The target is a DUF6301 family protein from Streptomyces.

Target sequence: MTWHAFRNDSIRALFEKIRQEDWSWSKREVPALAERFGWVAWPESPAGQLFYKIGVDYRGVVAIFSFDGADVTHLFFTLGVNEGATTPESVESCEVLFTDVHDMVSIILGEPSDWPPSDDMEQEVQWVSGATTVTLTLRVDMVDVRWELTRQVEPQG

Starting binder sequence: NFIKVEDKEIQKPILKVFSEAIDILQAQAYKAAAEKDEKEIRRVFDETRKVLSRLVGFEIESEESEELIARALVILSYLRFQEAILKSQR

The predicted pose of the binder on its target:
């Protein structure tokens, strides 16, 4: 078996925990937040980013925080990845994961705010919820599903 | 016990080759991202997937193999993130 992914229950729990976490998206809050989540810092993170090993469901899963000055702008995960040769089974599993997460997020946040035209190799879906944008991306040619949360500029009143 | 000893002797040079390859790929990945070089990001991503596929194909059951697999997967996640950032800036 070469396809590895978060379980749907783990994805739901992660999404709800991040949504419900009361934090300012400040860089200085990240270590305490990671500690509350049980994430372990990755010691060789590149400048301007912090990687944390999540340690659930499959090996090599990291959360990636990216910054603009003192503010976190992105939180990124690979939810599913093929670690071996591409097979029809791994491509199907990848597409199923994308569909499952799409449906799960749509139940919680409603219809997607931006649904770009599909490409056989890449699909991208976005939801806007308050100041947060959730982006889900399928890459069939890379056999992965990635998930990204970004912070929008604070809206006026 | 004969199978056990022979397997370890075969495994060592294989894992050493992969460890060296992954060290190079990690350095290339960080450089490509720092330079915002989209072509190099994709090249390193594709190469890392090939190396990972070959390593997994040996089905070596050891802590060292698992650590190399995890490192390769982190490189892939990092490069996907960098690609996403560059696309969002276009």
């Amino acid at each position: 078996m070469t396809w590895h992914a978060f379980r749907n229950d783990s994805i739901r729990a992660l999404f709800e925990k991040i949504r419900q976490e009361d934090w300012s998206w400040s860089k200085r809050e990240v270590p305490a937040l990671a500690e509350r989540f049980g994430w372990v810092a990755w010691p060789e993170s590149p400048a301007g980013q912090l990687f944390y090993k999540i340690g659930v469901d499959y090996r090599g899963v990291v959360a990636i925080f990216s910054f603009d000055g003192a503010d976190v702008t992105h939180l990124f995960f690979t939810l599913g990845v093929n670690e071996g040769a591409t097979t029809p089974e791994s491509v199907e599993s990848c597409e199923v994961l994308f569909t499952d997460v799409h449906d799960m997020v749509s139940i919680i946040l409603g219809e997607p705010s931006d649904w770009p035209p599909s490409d056989d190799m890449e699909q991208e879906v976005q939801w806007v919820s308050g100041a947060t944008t959730v982006t889900l991306t399928l890459r069939v040619d890379m056999v992965d599903v990635r998930w990204e949360l970004t912070r929008q500029v604070e809206p006026q009143g | 016990n004969f199978i056990k000893v022979e397997d370890k002797e075969i495994q060592k040079p294989i894992l050493k080759v992969f460890s060296e390859a992954i060290d190079i790929l990690q350095a290339q990945a960080y450089k490509a991202a720092a330079e915002k070089d989209e072509k190099e990001i994709r090249r390193v991503f594709d190469e890392t997937r090939k190396v990972l596929s070959r390593l997994v194909g040996f089905e070596i059951e050891s802590e060292e193999s698992e650590e190399l697999i995890a490192r390769a997967l982190v490189i892939l996640s990092y490069l996907r993130f960098q690609e996403a950032i560059l696309k969002s800036q276009r």

All structures and binding outcomes here are computed predictions of the interface, and none has been checked by experiment.

## Mutant 1: Tyr30→Val

Tyr30→Val is predicted to bind worse than the starting design, which remains the reference for comparison. From helix 1 of the binder, tyrosine rests against target Pro46 and hydrogen-bonds to the backbone of target Glu44. Valine makes no lasting contact, probably because it is too short. The effect extends to helix 3, where binder Val74 and Tyr78 leave target Phe51 and binder Ser77 loses its hydrogen bond to target Thr78.

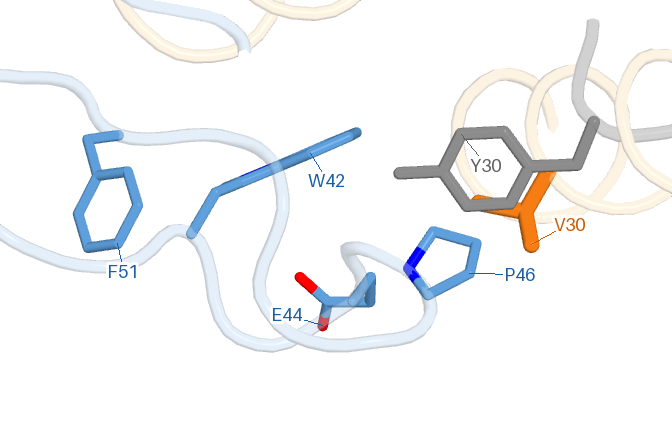
Tyr30→Val, with the old side chain in gray, the new one in orange, and target Trp42, Glu44, Pro46 and Phe51 in blue. Here and below, any dashes link polar atoms that lie close in one sampled model; the description keeps to bonds found in a majority of the models.

## Mutant 2: Arg42→Gln

Arg42→Gln, in helix 2, is predicted to be tolerated but brings no gain, so it is not kept. The binder's arginine lies against target Met142, close to the like charge of target Arg139. Glutamine removes that charge and only grazes the methionine, which suggests that the arginine contributes little on balance.

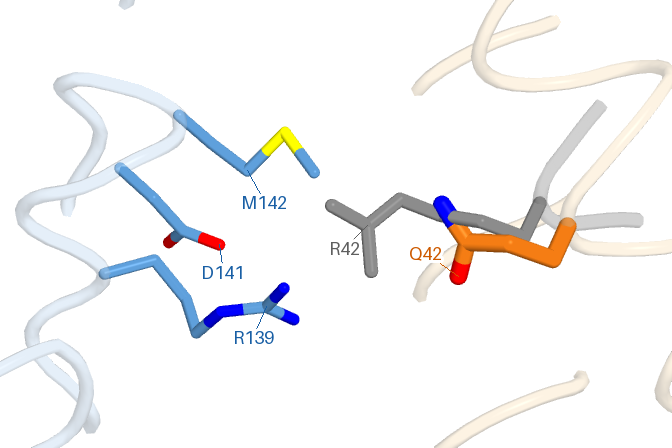
Arg42→Gln, shown with target Arg139, Asp141 and Met142.

## Mutant 3: Leu73→Lys

Leu73→Lys comes out level in the prediction, and the reference stands. This helix 3 leucine sits against target Arg59, Gly60 and Val81. Lysine keeps target Gly60, reaches target Tyr58, hydrogen-bonds to the backbone of target Arg59 and forms a salt bridge with target Glu83. The site accommodates a polar group, though the new bonds may only repay the cost of partly burying a charge.

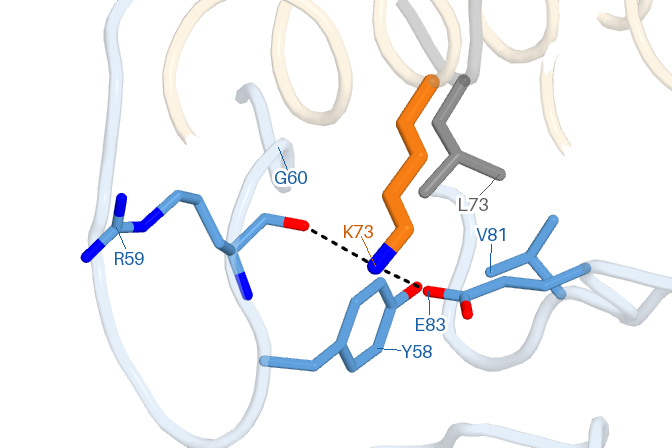
Leu73→Lys among target Tyr58, Arg59, Gly60, Val81 and Glu83.

## Mutant 4: Arg42→Lys

With Arg42→Lys, predicted binding is about the same, and the edit is set aside. Lysine retains the positive charge but no longer stays near target Arg139 or Met142. As with glutamine, giving up the packing against the methionine has no evident net cost.

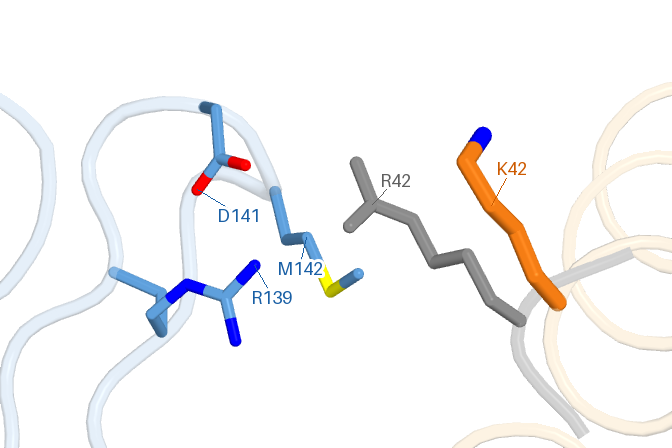
Arg42→Lys, with target Arg139, Asp141 and Met142 in view.

## Mutant 5: Arg42→Glu

The charge reversal Arg42→Glu is predicted to be neutral, leaving the reference unchanged. Glutamate could in principle pair with target Arg139, but it settles on no target residue. Elsewhere, the backbone of binder Arg80 gains a hydrogen bond to target Arg146. Positive, neutral and negative side chains fare alike, so binder position 42 appears peripheral.

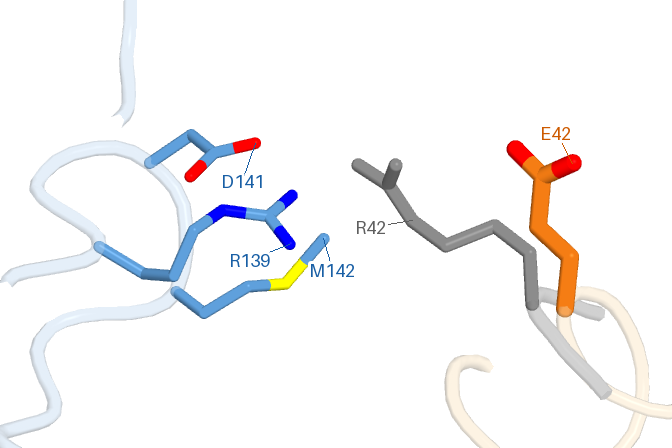
Arg42→Glu and target residues Arg139, Asp141 and Met142.

## Mutant 6: Arg49→Glu/Glu83→Arg

Arg49→Glu/Glu83→Arg is predicted to destabilize the complex, and neither edit is kept. Binder Arg49, in helix 2, hydrogen-bonds to target Thr86 and the backbone of target Asp141 while lying along target Met142. Glutamate does none of this.

In helix 3, binder Glu83 forms a salt bridge with target Arg139. An arginine there pairs with target Asp141 and touches target Met142, but also puts a like charge beside target Arg139. Binder Arg42 loses its contacts as well. Either edit could account for the decline.

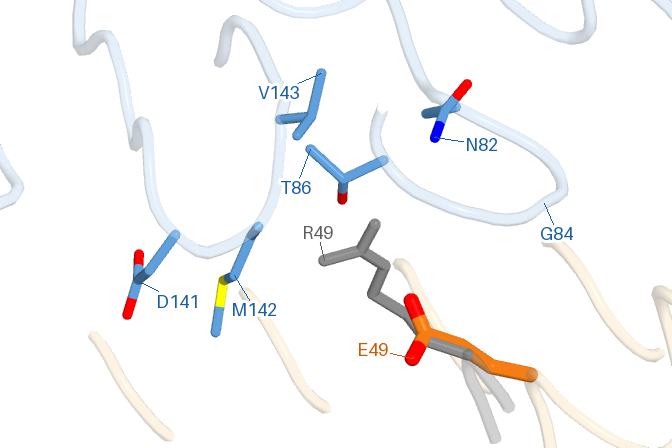
Arg49→Glu, shown with target Gly84, Thr86, Asp141 and Met142.

## Mutant 7: Leu52→Tyr/Ser53→Thr

The helix 2 pair Leu52→Tyr/Ser53→Thr comes out behind in the prediction and is dropped. Tyrosine leans on target Glu83 as leucine does. Binder Ser53 touches target Gly84 and hydrogen-bonds to the backbone of target Ala85, whereas threonine bonds to the backbone of target Glu83. Binder Arg80 also stops packing against target Arg146. The larger side chains may fit this target loop less well, but their effects cannot be separated.

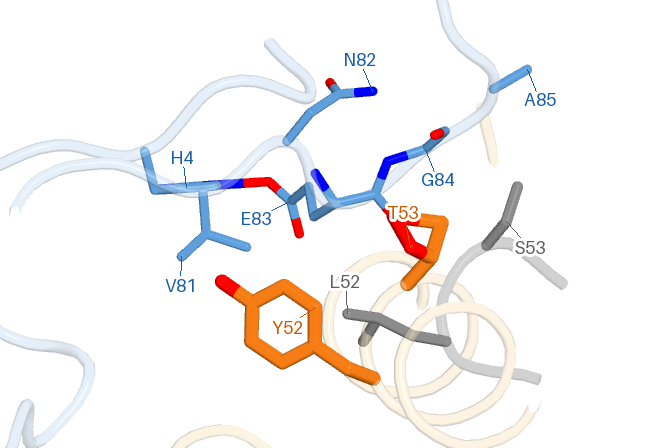
Leu52→Tyr/Ser53→Thr beside target Asn82, Glu83, Gly84 and Ala85.

## Mutant 8: Phe45→Val/Tyr78→Val

Phe45→Val/Tyr78→Val is predicted to bind about as well as the reference and is not carried forward. Binder Val45, in helix 2, still meets target Met142, and binder Val78, in helix 3, still meets target Pro46 and Phe51. Binder Arg42 slips off the methionine. Smaller nonpolar side chains seem sufficient at these two positions, at least in combination.

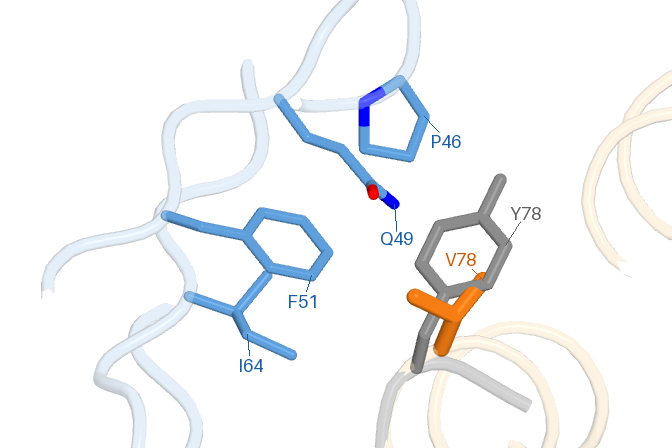
Tyr78→Val with target Pro46, Gln49, Phe51 and Ile64.

## Mutant 9: Ser77→His

Ser77→His is predicted to be tolerated, without displacing the reference. The helix 3 serine hydrogen-bonds to Thr78 on a target strand. Histidine preserves that bond, adds one to the backbone of target Gly60, and fits against target Val62, Thr78 and Val81. The contacts do not explain why these additions bring no advantage.

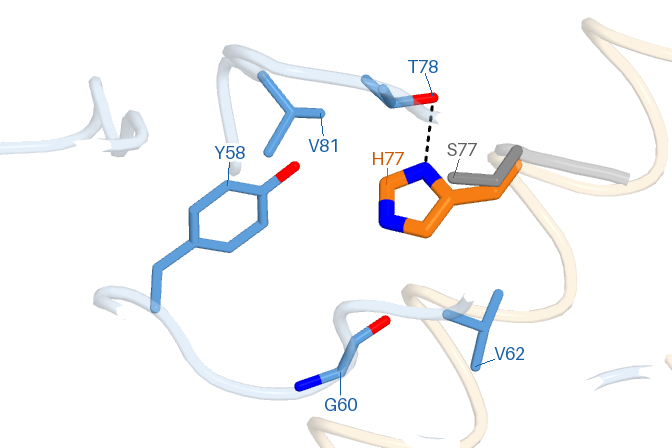
Ser77→His among target Gly60, Val62, Thr78 and Val81.

## Mutant 10: Arg49→Val/Ser77→Thr

Arg49→Val/Ser77→Thr is predicted to be damaging, so the reference holds. Valine loses the arginine's links to target Thr86, Asp141 and Met142. Threonine touches target Val62 and Phe76 but, despite its hydroxyl, does not keep the serine's bond to target Thr78. Both edits remove hydrogen bonds, and either loss could matter.

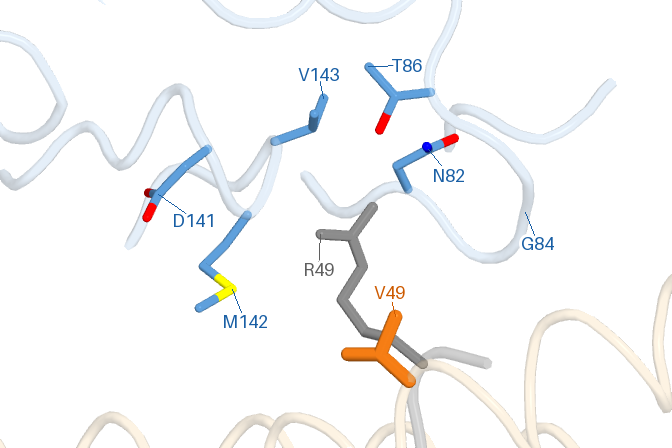
Arg49→Val, with target Gly84, Thr86, Asp141 and Met142 in view.

## Mutant 11: Tyr30→Trp

Tyr30→Trp comes out ahead in the prediction and becomes the reference. Tryptophan gives up the hydrogen bond to the backbone of target Glu44, stays on target Pro46 and extends to target Phe51. Its broad ring plausibly covers this nonpolar patch more fully. Together with the valine result, this suggests that aromatic reach matters more here than the tyrosine's hydrogen bond.

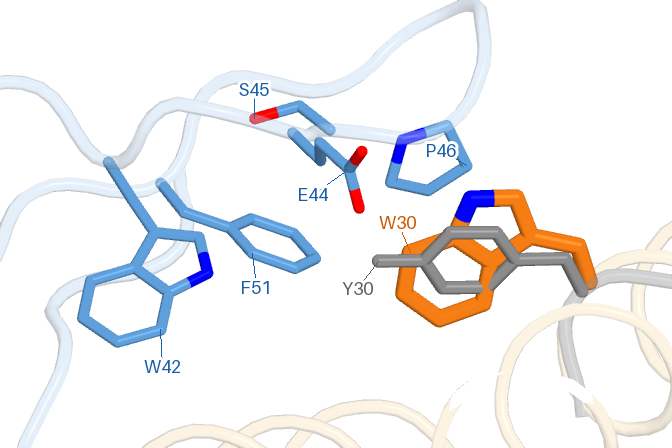
Tyr30→Trp beside target Trp42, Glu44, Pro46 and Phe51.

## Mutant 12: Ser53→Asn

Ser53→Asn leaves predicted binding essentially unchanged and is not adopted. In the new reference, the serine only brushes target Glu83 and Gly84. Asparagine sits more firmly against the glycine, while binder Arg42 loses its contacts with target Arg139, Asp141 and Met142. Serine does not appear to be required beside this loop.

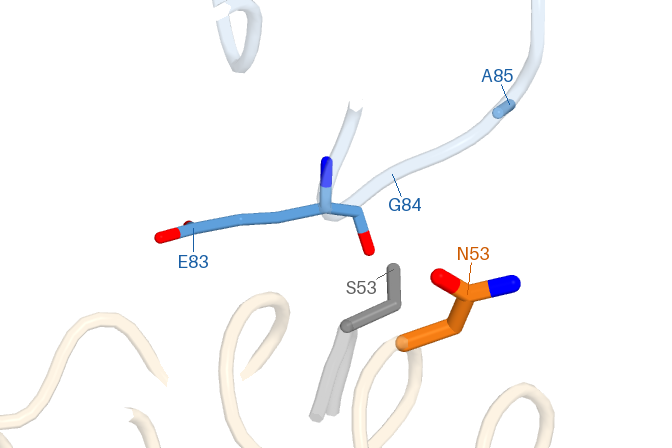
Ser53→Asn next to target Glu83, Gly84 and Ala85.

## Mutant 13: Glu67→Arg/Ala70→Ser

In the prediction, the helix 3 pair Glu67→Arg/Ala70→Ser roughly ties with the reference, which is retained. Neither side chain at binder position 67 engages the target steadily. Alanine at position 70 lightly touches target Trp42 and Gly60, and serine makes fuller contact with that tryptophan. Binder Trp30 and Arg71 gain packing against target Ser45 and Trp42 respectively, while binder Glu66 loses its packing against target Arg59. These shifts may cancel.

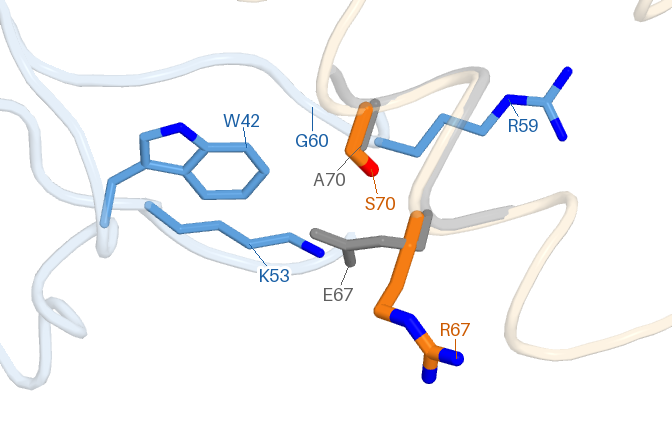
Glu67→Arg/Ala70→Ser with target Trp42, Lys53, Arg59 and Gly60.

## Mutant 14: Trp30→Leu/Arg49→Thr

Trp30→Leu/Arg49→Thr is predicted to bind far worse and is discarded. Leucine loses the tryptophan's hold on target Pro46 and Phe51 and merely skims target Trp42 and Pro43. The arginine, which in this reference bonds to the backbone of target Gly84, gives way to a threonine with no stable partner. The bond from binder Ser77 to target Thr78 also disappears. Loosening helices 1 and 2 at once may explain the size of the drop, though each edit's share is unknown.

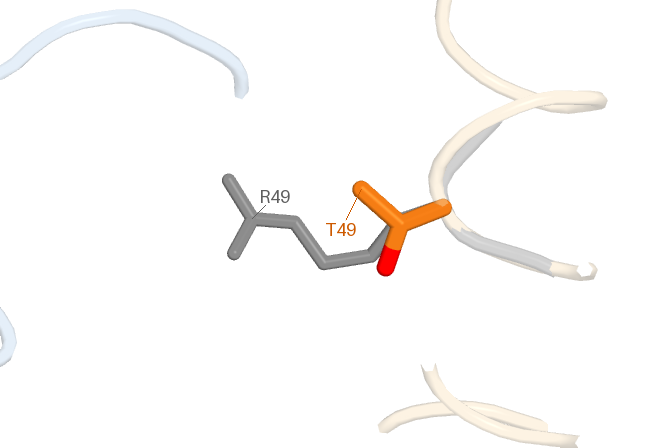
Arg49→Thr, with the earlier binder superimposed on the mutant's pose.

## Mutant 15: Leu73→Asn/Phe81→Leu

Leu73→Asn/Phe81→Leu is predicted to stabilize the complex, and both helix 3 edits join Trp30 in the reference. Binder Leu73 rests against target Arg59, Gly60 and Glu83. Asparagine stays on the glycine and hydrogen-bonds to the arginine's backbone and to the glutamate, so its amide seems suited to this polar surface.

At binder position 81, leucine keeps the phenylalanine's contacts with target Ile64, His74 and Phe76 but leaves the polar target residues Gln49 and Ser66. Binder Ala70 and Arg80 gain packing against target Arg59 and Phe76 respectively, and binder Arg49 trades its bond to target Gly84 for contact with target Met142. Neither edit can be credited alone.

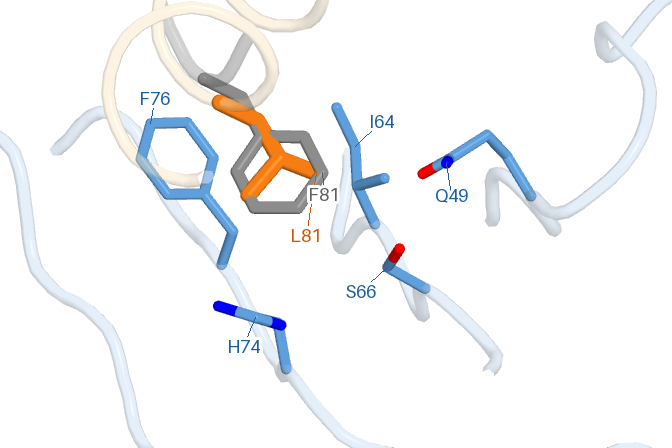
Phe81→Leu among target Gln49, Ile64, Ser66, His74 and Phe76.

## Mutant 16: Ser77→Pro

Ser77→Pro is predicted to be severely damaging and is not kept. Proline touches target Val62 but cannot supply the serine's hydrogen bond to target Thr78. Binder Arg49 comes away from target Met142, and binder Ala70 and Asn73 lose their links to target Arg59. Since the bulkier histidine is tolerated in the starting design, size is an unlikely cause. Proline probably distorts helix 3 in addition to removing the bond.

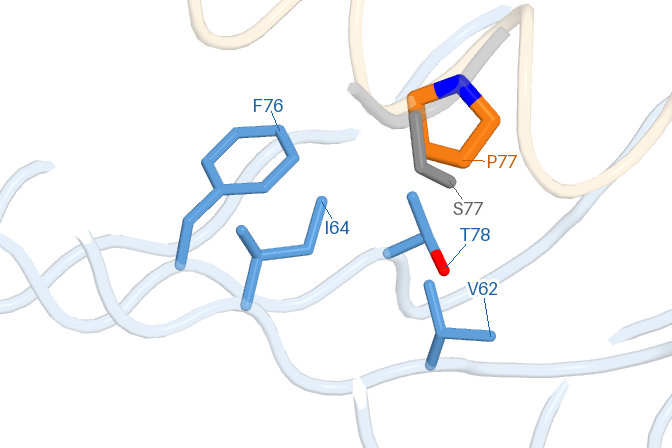
Ser77→Pro with target Val62, Ile64, Phe76 and Thr78.

## Mutant 17: Gln26→Val/Leu81→Phe

Gln26→Val/Leu81→Phe falls behind in the prediction, and the reference is unchanged. In helix 1, valine cannot replace the glutamine's hydrogen bond to target Glu44. The restored phenylalanine keeps the leucine's partners and adds target Ser66, but binder Ile85 loses contact with target His74. The missing bond, the larger ring or both may be responsible.

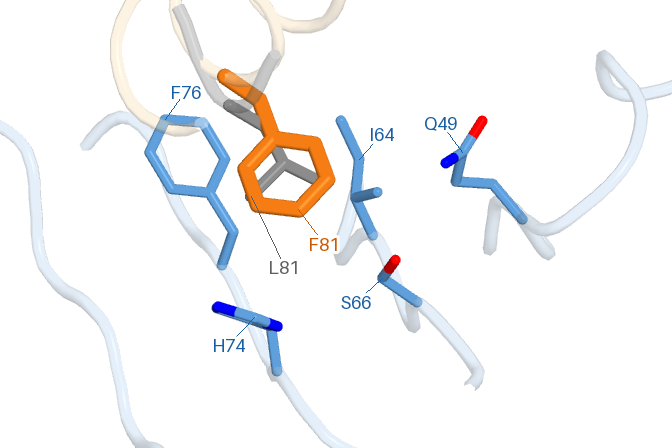
Leu81→Phe, shown with target Gln49, Ile64, Ser66, His74 and Phe76.

## Mutant 18: Trp30→Tyr

The reversion Trp30→Tyr is predicted to bind about equally well, so tryptophan stays. Tyrosine lies against target Ser45 and Pro46, whereas tryptophan covers target Pro46 and Phe51. The advantage of tryptophan in mutant 11 thus seems to depend on the rest of the interface: with binder Asn73 and Leu81 present, either ring serves.

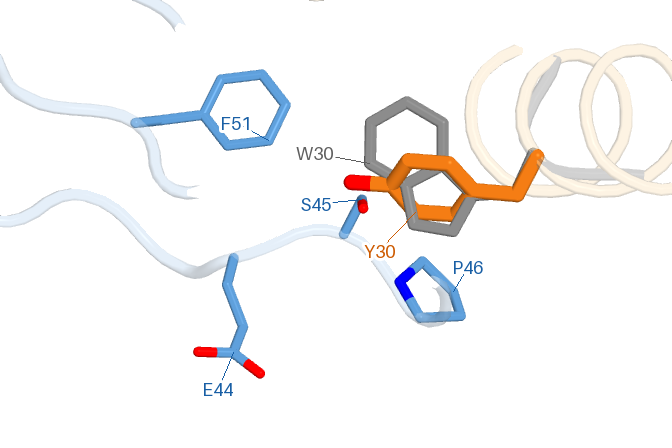
Trp30→Tyr beside target Glu44, Ser45, Pro46 and Phe51.

## Final design

The best design overall is mutant 15, which carries Tyr30→Trp/Leu73→Asn/Phe81→Leu. It is predicted to bind far better than the start, and its interface is modelled with confidence.

Final binder sequence: NFIKVEDKEIQKPILKVFSEAIDILQAQAWKAAAEKDEKEIRRVFDETRKVLSRLVGFEIESEESEELIARANVILSYLRLQEAILKSQR

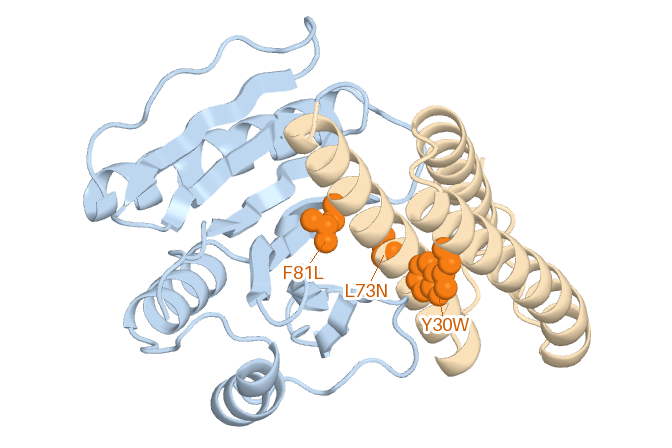
The final complex, with the target in pale blue, the binder in pale orange and the side chains that differ from the start as orange spheres.

## What the target wants

The predictions favor a binder whose helix 3 carries most of the interface. Binder Val74, Tyr78, Leu81 and Ile85 cover a largely nonpolar surface that includes target Trp42, Phe51, Val62, Ile64, His74 and Phe76. Position 77 does best with a side chain that hydrogen-bonds to target Thr78, as serine and histidine do. Asparagine at 73, bonding to target Arg59 and Glu83, is favored together with leucine at 81. Around this core, binder Glu66 pairs with target Arg59, binder Arg80 with target Asp144, binder Glu83 with target Arg139, and binder Lys87 with target Glu122 and Glu124, although no mutant isolates these salt bridges.

On helix 1, the predictions favor a large aromatic residue at 30, over target Pro46, and possibly glutamine at 26 for its bond to target Glu44. On helix 2, they favor arginine at 49, long enough to reach the target's loops. Every mutant that replaces it falls behind, though each carries a second edit. Binder position 42 accepts varied charges, and the pairs 45/78 and 67/70 tolerate the edits tried.

The predictions argue against proline at 77, smaller aliphatic residues at 30, short or acidic residues at 49, and enlarging 52 and 53 together. Extra contacts alone often leave predicted binding unchanged, so the priority is to preserve the aromatic cover, the nonpolar core and the hydrogen bonds that appear to hold the helices in place.